Scientist: The target is a DUF4304 domain-containing protein from Plastoroseomonas hellenica: MSVLDRTIAHGFALRMASLGFARHHHRWNRRKGLRVQAVDLQLSSHNTHLGGRLTVNLGVGLRLRTGGWMRAEDCDGWVRIGLLCPDRQDRWYGYDPRDADSVAAALAAALGDIEAHALPWLDSWRAVDTGSAIPRLLLRLVGLRSRKPITDGFRHRR

The starting binder is a nanobody, numbered sequentially rather than by an antibody scheme: EVQLVESGGGLVQAGGSLRLSCAASGSTVSGASVGWYRQAPGKQRVVVASIFNRGLIYYSNSVKGRFTISRDNAKNTVYLQMNSLKPEDTAVYYCWLQHPGRDAYWGQGTQVTVSS

Modelled complex:
């Protein structure tokens, strides 16, 4: 088990569980009514044994897919955490892969941004979006009447 | 190099309409999350409308029912149709684009001014 995996287990994962998320590897899902909320840790493809960084992907999905795990990138809506933070810049949390304190600091920073910025965004969807979502995708089913039609089946552009 | 170029802004009277365009090059709008943010003077940039990577569409409450976001994958362009414009819609409008796992890109913005 890597330093990263042990460090996740000792803090980050406990807090995510207390918020109602279930875990699968570096991915967390929580259900809110008919929606799935996804929070995924993504390691940079450029990480080395001497330096690492990670970021957070957020996803919101409709609950038409029962069972199974939703990855954030496969959700109906995906955004990376930096776009939710006030500076609107991609945000990466750097760490030394061999230094547990460095890893813990990166995870704590990510968790702080998740709680301050990601959770409000994930929770905001139900208020405005059912009417505008396209079940559209397959959805629609639901018109645009419900919205601009996507049919024609999708009248996607006229 | 990814570039996003907004156009279609301008001065319009309240109740009028404008259509913003965001032409992308160096990346595709298909499969990305794309959308529009706006920034009024002295305020933070806030979301207006988004089309997420798999097609879910979001509108802020302040524009829902009046604005329509769309995209044309063949022209690699995102649009924002703005109807029933109000003075409160006055802002610089920015296009953004991000593929899962990639960096976010922003346009330089286009000014929309709605006079009463």
């Amino acid at each position: 088990m890597s330093v990263l995996d042990r460090t996740i287990a000792h803090g980050f994962a406990l807090r995510m569980a207390s918020l109602g998320f279930a875990r699968h590897h570096h991915r967390w899902n929580r259900r809110k009514g008919l929606r799935v909320q996804a929070v995924d840790l993504q390691l940079s493809s450029h990480n080395t044994h001497l330096g690492g960084r990670l970021t957070v992907n957020l996803g919101v999905g409709l609950r038409l897919r029962t069972g199974g795990w939703m990855r954030a990138e496969d959700c109906d809506g995906w955004v990376r955490i930096g776009l939710l933070c006030p500076d609107r810049q991609d945000r990466w949390y750097g760490y030394d892969p061999r230094d547990a304190d460095s890893v813990a600091a990166a995870l704590a920073a990510a968790l702080g941004d998740i709680e301050a910025h990601a959770l409000p965004w994930l929770d905001s969807w139900r208020a405005v979006d059912t009417g505008s979502a396209i079940p559209r995708l397959l959805l629609r089913l639901v018109g645009l009447r419900s919205r601009k039609p996507i049919t024609d089946g999708f009248r996607h552009r006229r | 190099e990814v570039q996003l170029v907004e156009s279609g802004g301008g001065l319009v009277q309240a109740g009028g309409s404008l259509r913003l365009s965001c032409a992308a090059s160096g990346s595709t709008v298909s499969g990305a999350s794309v959308g529009w943010y706006r920034q009024a003077p002295g305020k933070q940039r806030v979301v207006v409308a988004s089309i997420f990577n798999r097609g879910l569409i979001y509108y802020s409450n302040s524009v829902k029912g009046r604005f329509t976001i769309s995209r044309d994958n063949a022209k690699n362009t995102v649009y924002l149709q703005m109807n029933s414009l109000k003075p409160e819609d006055t802002a610089v409008y920015y296009c953004w684009l991000q593929h899962p796992g990639r960096d976010a890109y922003w346009g330089q913005g286009t000014q929309v001014t709605v006079s009463s």

What is the site like?

Colleague: It includes the target's strand from D76 to R80, helix residues such as L83 and W121, and loop residues such as D90 and W125, so it mixes aromatic, aliphatic and charged groups. Every structure and binding verdict here is computed rather than measured. Each step is compared with the template, the best design so far. We begin with the starting nanobody, which the model cannot place on the target with confidence.

Scientist: What does F52S do in the binder's CDR2?

Colleague: F52 has no dependable contacts to begin with, and the mutation ranks worse. Serine replaces an aromatic ring with a small polar group, but its placement is also uncertain, so contacts cannot explain the result.

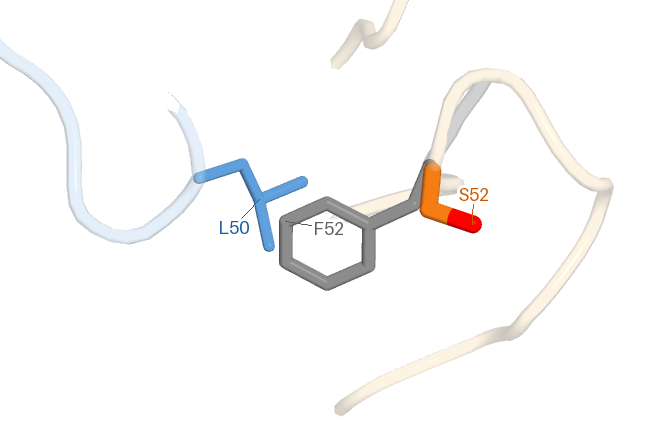
F52S near target L50, with the old binder laid onto the new pose, the old side chain gray, the new one orange and the target's residues blue. These views use one predicted model apiece and draw its polar contacts as dashes; the text goes by what most predictions agree on, which may be fewer bonds.

Scientist: What about F52L together with Q98I and G101D in CDR3?

Colleague: None of the old residues has a known partner. This step is predicted to weaken binding. It introduces two branched hydrophobic side chains and a negative charge without settling the pose, and their effects cannot be separated.

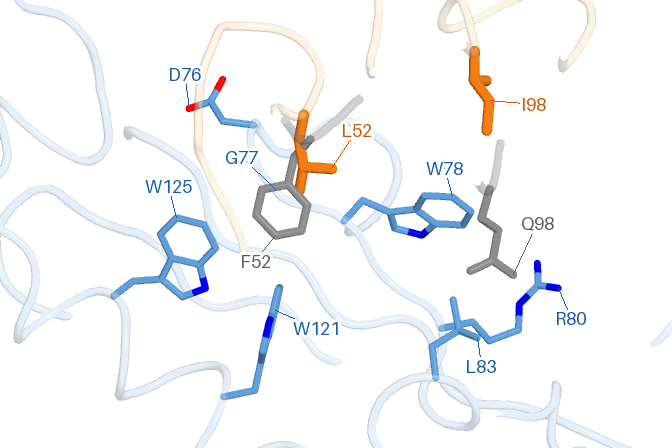
F52L and Q98I with target W78, R80, L83, W121 and W125.

Scientist: And F52V alone?

Colleague: Against the unplaced phenylalanine, valine comes out behind in the prediction. It keeps the position hydrophobic but shortens its reach. The geometry remains too doubtful to say whether that is the cause.

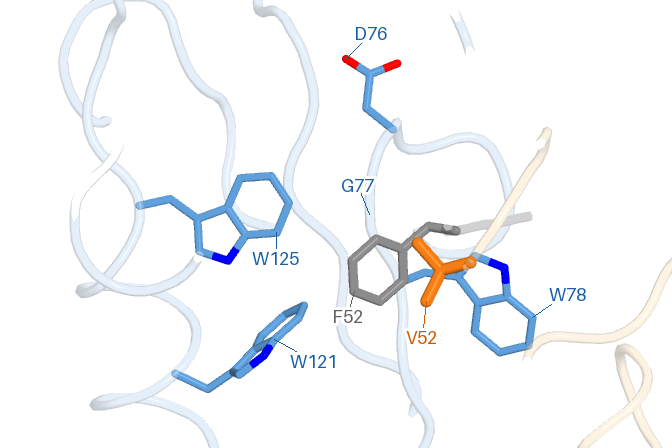
F52V with target G77, W78, W121 and W125.

Scientist: How does Q98I fare by itself?

Colleague: What binder Q98 touches is unresolved. Isoleucine is less likely to bind, by the model. Losing the amide's hydrogen-bonding ability might matter, though no trustworthy contact shows it here.

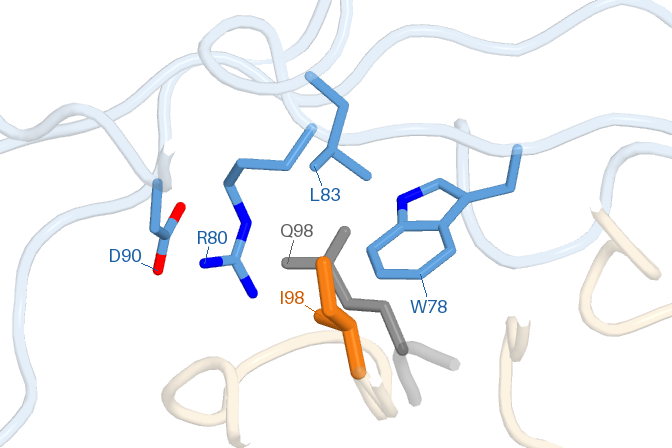
Q98I with target W78, R80, L83 and D90.

Scientist: Back in CDR2, what happens with G55E?

Colleague: The glycine has no established neighbours on the target. Glutamate is predicted to destabilize the complex. It adds charge and restricts the backbone, but with the docking still unsettled, neither can be singled out.

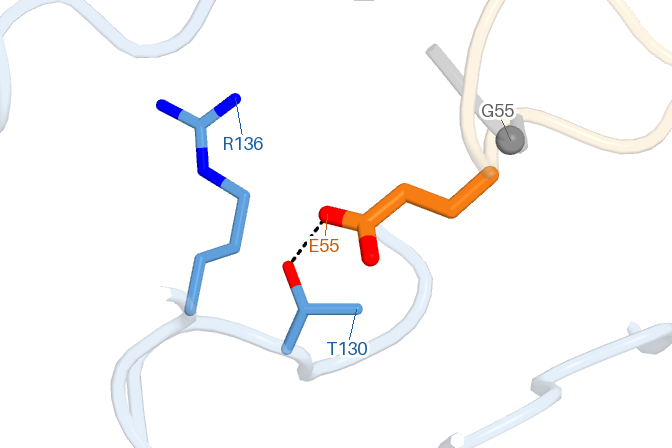
G55E near target T130 and R136, with the old binder laid onto the new pose.

Scientist: Suppose CDR3 takes Q98Y.

Colleague: This replaces the same unplaced glutamine, and it ranks worse, again without a reliable interface. Tyrosine can form hydrogen bonds, so this and Q98I together may point to glutamine's shape as well as its polarity.

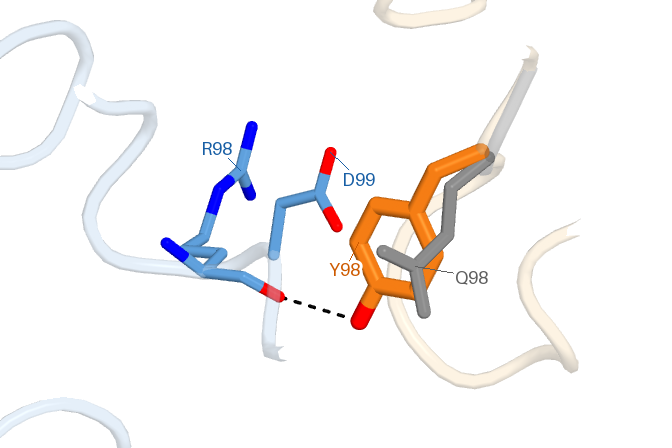
Q98Y near target R98 and D99, with the old binder superposed on the new pose.

Scientist: What about S33N in CDR1 with G55L and L56F in CDR2?

Colleague: Their original contacts are unknown, and the combination comes out behind in the prediction. All three residues grow larger, but the model offers no firm arrangement in which to judge the added bulk.

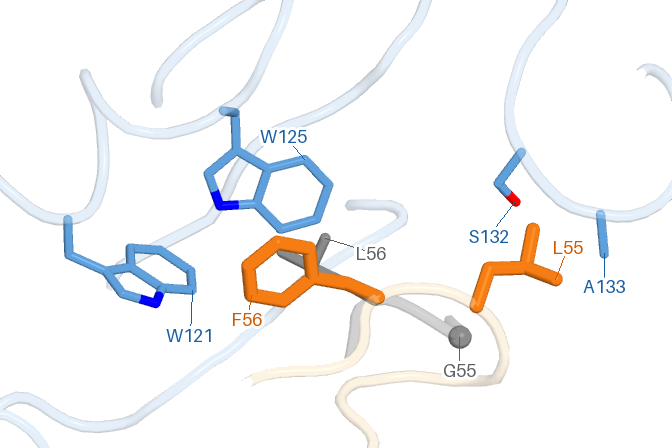
L56F and G55L near target W121, W125, S132 and A133, with the old binder laid onto the new pose.

Scientist: And F52L with the CDR3 mutations G101P and R102E?

Colleague: The template gives no usable contacts for these positions. Together they are predicted to weaken binding. Proline stiffens the loop and glutamate reverses a charge, but the pose stays uncertain and the cause stays open.

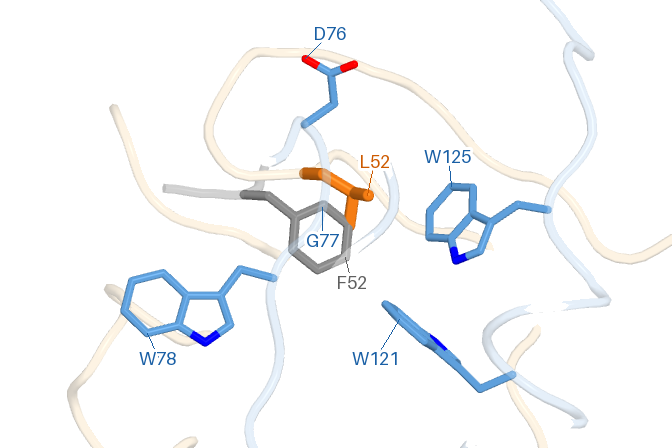
F52L from the combined step, with target G77, W78, W121 and W125.

Scientist: What does F52L do on its own?

Colleague: With F52's partners still undefined, leucine ranks worse. No credible interface emerges. As with valine, being hydrophobic is apparently not enough to stand in for the ring.

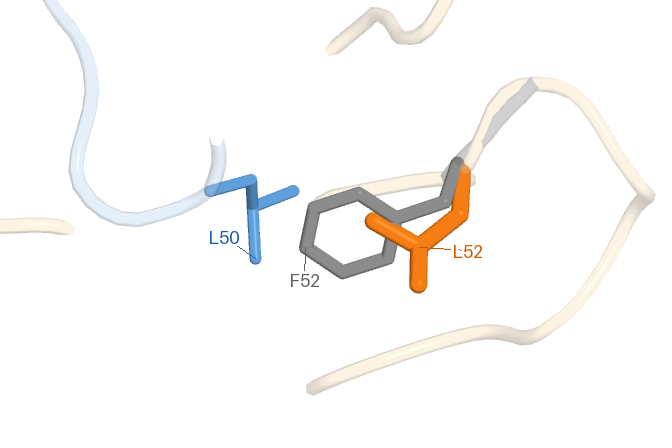
F52L near target L50, with the old binder superposed on the new pose.

Scientist: How about L56M in CDR2?

Colleague: The leucine cannot be assigned a contact, and methionine is less likely to bind, by the model. It is similar in size but unbranched and more flexible. The structures are too uncertain to explain the difference.

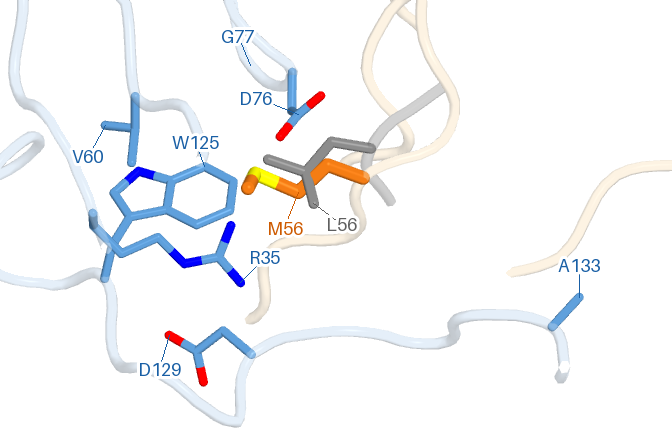
L56M with target V60, D76, G77, W125 and D129.

Scientist: What follows from H99P in CDR3?

Colleague: The histidine's role is unclear. Proline is predicted to destabilize the complex. It removes a backbone hydrogen-bond donor and constrains the loop, although there is no dependable pose to test that explanation against.

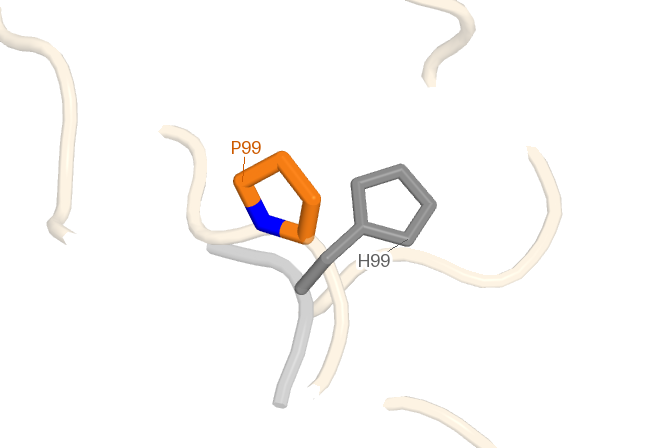
H99P, with no target residue close enough to be drawn.

Scientist: And R54Y in CDR2?

Colleague: The arginine has no identifiable partner in this template. Tyrosine comes out behind in the prediction. The lost positive charge could be responsible, but the variant's contacts are equally unresolved.

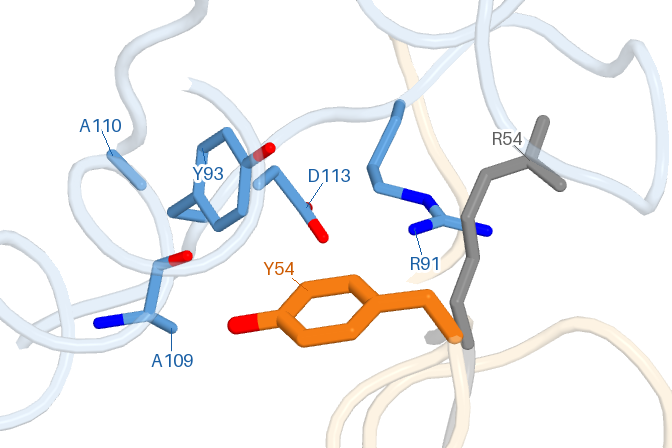
R54Y near target R91, Y93 and D113, with the old binder laid onto the new pose.

Scientist: What if F52L comes with H99R and R102Q in CDR3?

Colleague: Nothing firm is known about what the old residues touch. The step ranks worse. It moves a positive charge along CDR3 and leaves the docking ambiguous. F52L already loses alone, so we learn little about the other two.

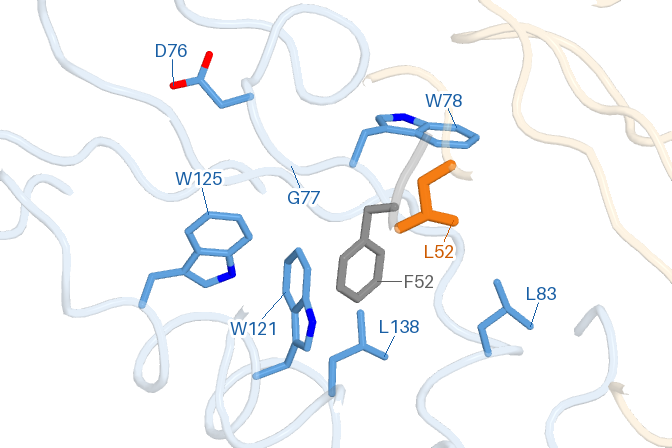
F52L from this step, with target W78, L83, W121, W125 and L138.

Scientist: How do H99L, D103Y and A104K fare, all in CDR3?

Colleague: These also start without defined contacts, and they are predicted to weaken binding. The loop loses an acid and gains a base and hydrophobic bulk, but no convincing pose shows which change matters.

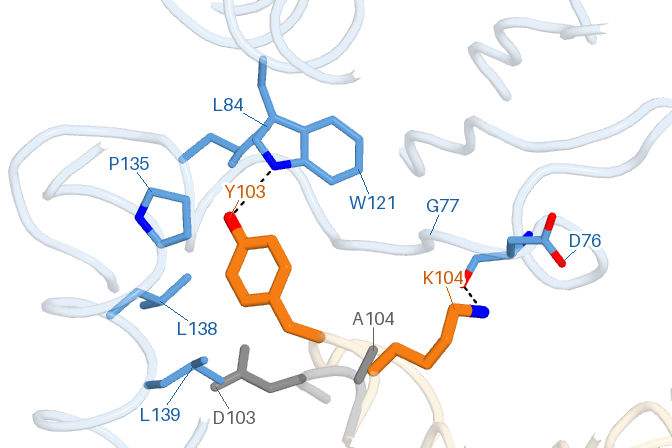
A104K and D103Y near target D76, L84, W121 and L138, with the old binder laid onto the new pose.

Scientist: What about F52Y in CDR2?

Colleague: The template is still the starting design, with F52 unplaced. Tyrosine ranks far better and becomes the new template. The binder now has a defined pose, in which Y52 rests against target G77, V79, W121 and W125 and hydrogen-bonds to W121.

Serine offers a hydroxyl without a ring, phenylalanine a ring without a hydroxyl, and leucine and valine neither. The likely lesson is that this tryptophan-rich patch favors an aromatic face and a polar tip together.

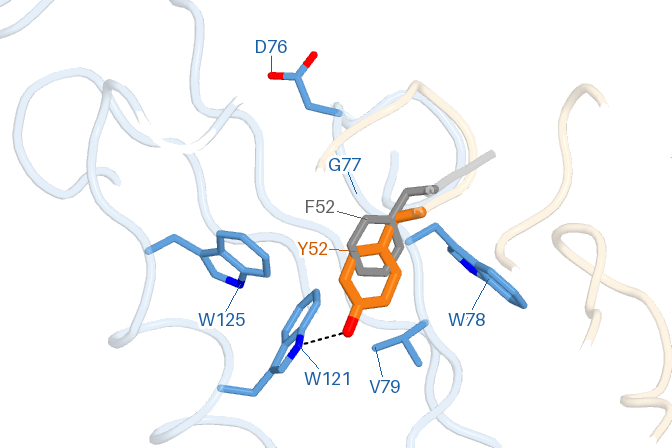
F52Y with target G77, V79, W121 and W125.

Scientist: With Y52 kept, what does G101N do in CDR3?

Colleague: The glycine only grazes target Q42, W78 and R80. Asparagine is predicted to strengthen binding and joins the template. N101 makes hydrogen bonds involving backbone with target Q42 and R80, lies against Q42, and hydrogen-bonds to target N57 and W78. Elsewhere, binder Y58 gains contact with target H156.

An amide can both donate and accept hydrogen bonds, so it probably engages polar groups that glycine cannot reach. The earlier G101D and G101P came with other mutations on a different template, so they are not clean comparisons.

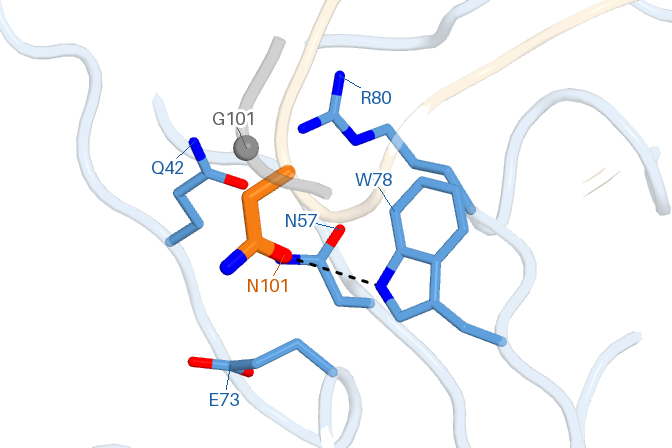
G101N with target Q42, N57, E73, W78 and R80.

Scientist: And R54H in CDR2?

Colleague: Binder R54 forms a salt bridge with target D74 and hydrogen-bonds to its backbone. It also lies against target D74 and D76, and its own backbone pairs with that of D76. Histidine is predicted to destabilize the complex greatly, so R54 stays.

The model can no longer place the binder reliably. Histidine is shorter and mostly neutral, which suggests that this acidic patch needs arginine's reach and charge. The earlier R54Y result fits that reading.

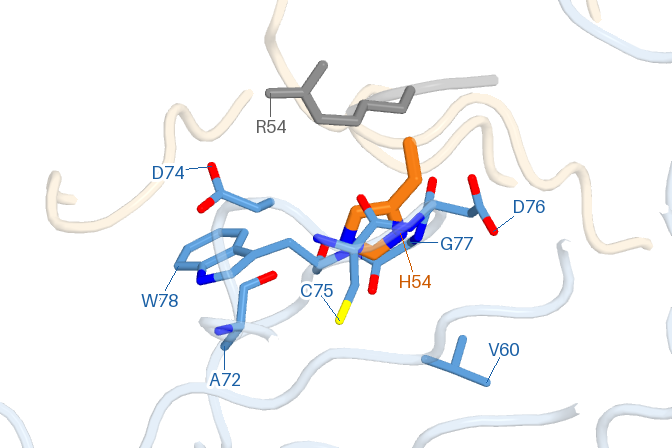
R54H near target D74, C75, D76 and W78, with the variant laid onto the earlier design's pose.

Scientist: What about N53G and Y58Q in CDR2 with R102N in CDR3?

Colleague: Binder N53 hydrogen-bonds to the backbone of target E73 and W78 and leans on W78. Binder Y58 sits against target W125 and H156, and binder R102 has a backbone hydrogen bond with target R80. The combination comes out ahead in the prediction, and all three mutations are kept.

The pose shifts. G53 only brushes target D76, G77 and W78. Q58 stays against target W125 and hydrogen-bonds to S124, while N102 retains the backbone bond with target R80. Elsewhere, binder S33 gains a hydrogen bond to target W78, binder V47 meets target R88, and binder R54 gains a salt bridge with target D76. In exchange, binder Y37 loses its packing against target L83, binder R45 its backbone bond with target R88, and binder R54 its bond to the backbone of target D74.

Glycine may let CDR2 settle differently along the target strand, and removing binder R102 may ease repulsion near target R80. No variant isolates these mutations, so none can take the credit.

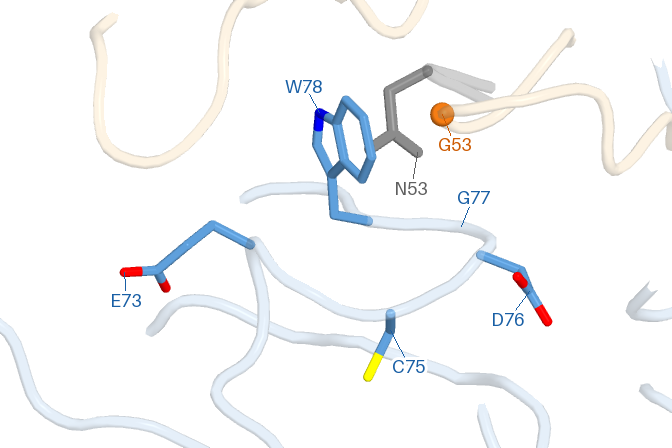
N53G with target E73, C75, D76, G77 and W78.

Scientist: Which design is best overall?

Colleague: The one carrying F52Y, N53G, Y58Q, G101N and R102N, which ranks far better than the start and has a confidently predicted interface: EVQLVESGGGLVQAGGSLRLSCAASGSTVSGASVGWYRQAPGKQRVVVASIYGRGLIQYSNSVKGRFTISRDNAKNTVYLQMNSLKPEDTAVYYCWLQHPNNDAYWGQGTQVTVSS

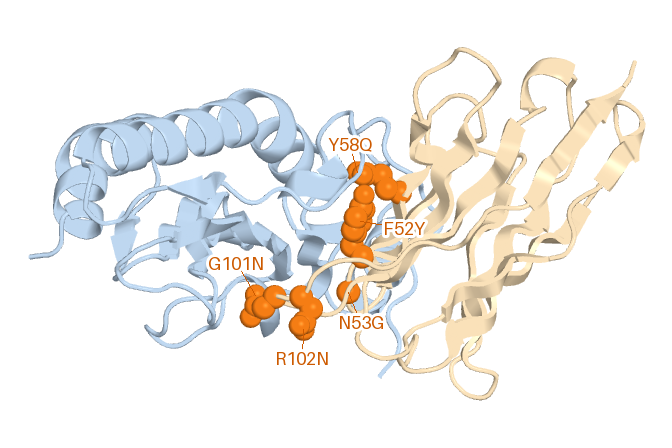
The whole final complex, with the target pale blue, the binder pale orange and the side chains that differ from the start as orange spheres.

Scientist: So what does this target want from a binder?

Colleague: The predictions most clearly favor tyrosine at binder position 52, against target G77, V79, W121 and W125. That packing persists in the final model, although the hydrogen bond to W121 no longer appears. They also favor arginine at 54, beside target D76, and a small amide at 101, which ends up hydrogen-bonding to target N57 and E73 while keeping its backbone bonds with Q42 and R80. Binder G53, Q58 and N102 are supported only as a set.

Around these, the model uses hydrophobic side chains, with binder L56 on target W125 and binder W96 on target L83. It also uses polar ones: binder Q98 hydrogen-bonds to target D90 and the R80 backbone, and binder D103 forms a salt bridge with target R80.

The predictions disfavor small or aliphatic residues at binder position 52, and histidine or tyrosine at 54. They also argue against G55E, L56M, Q98I, Q98Y and H99P, though that evidence comes only from a template with an uncertain pose.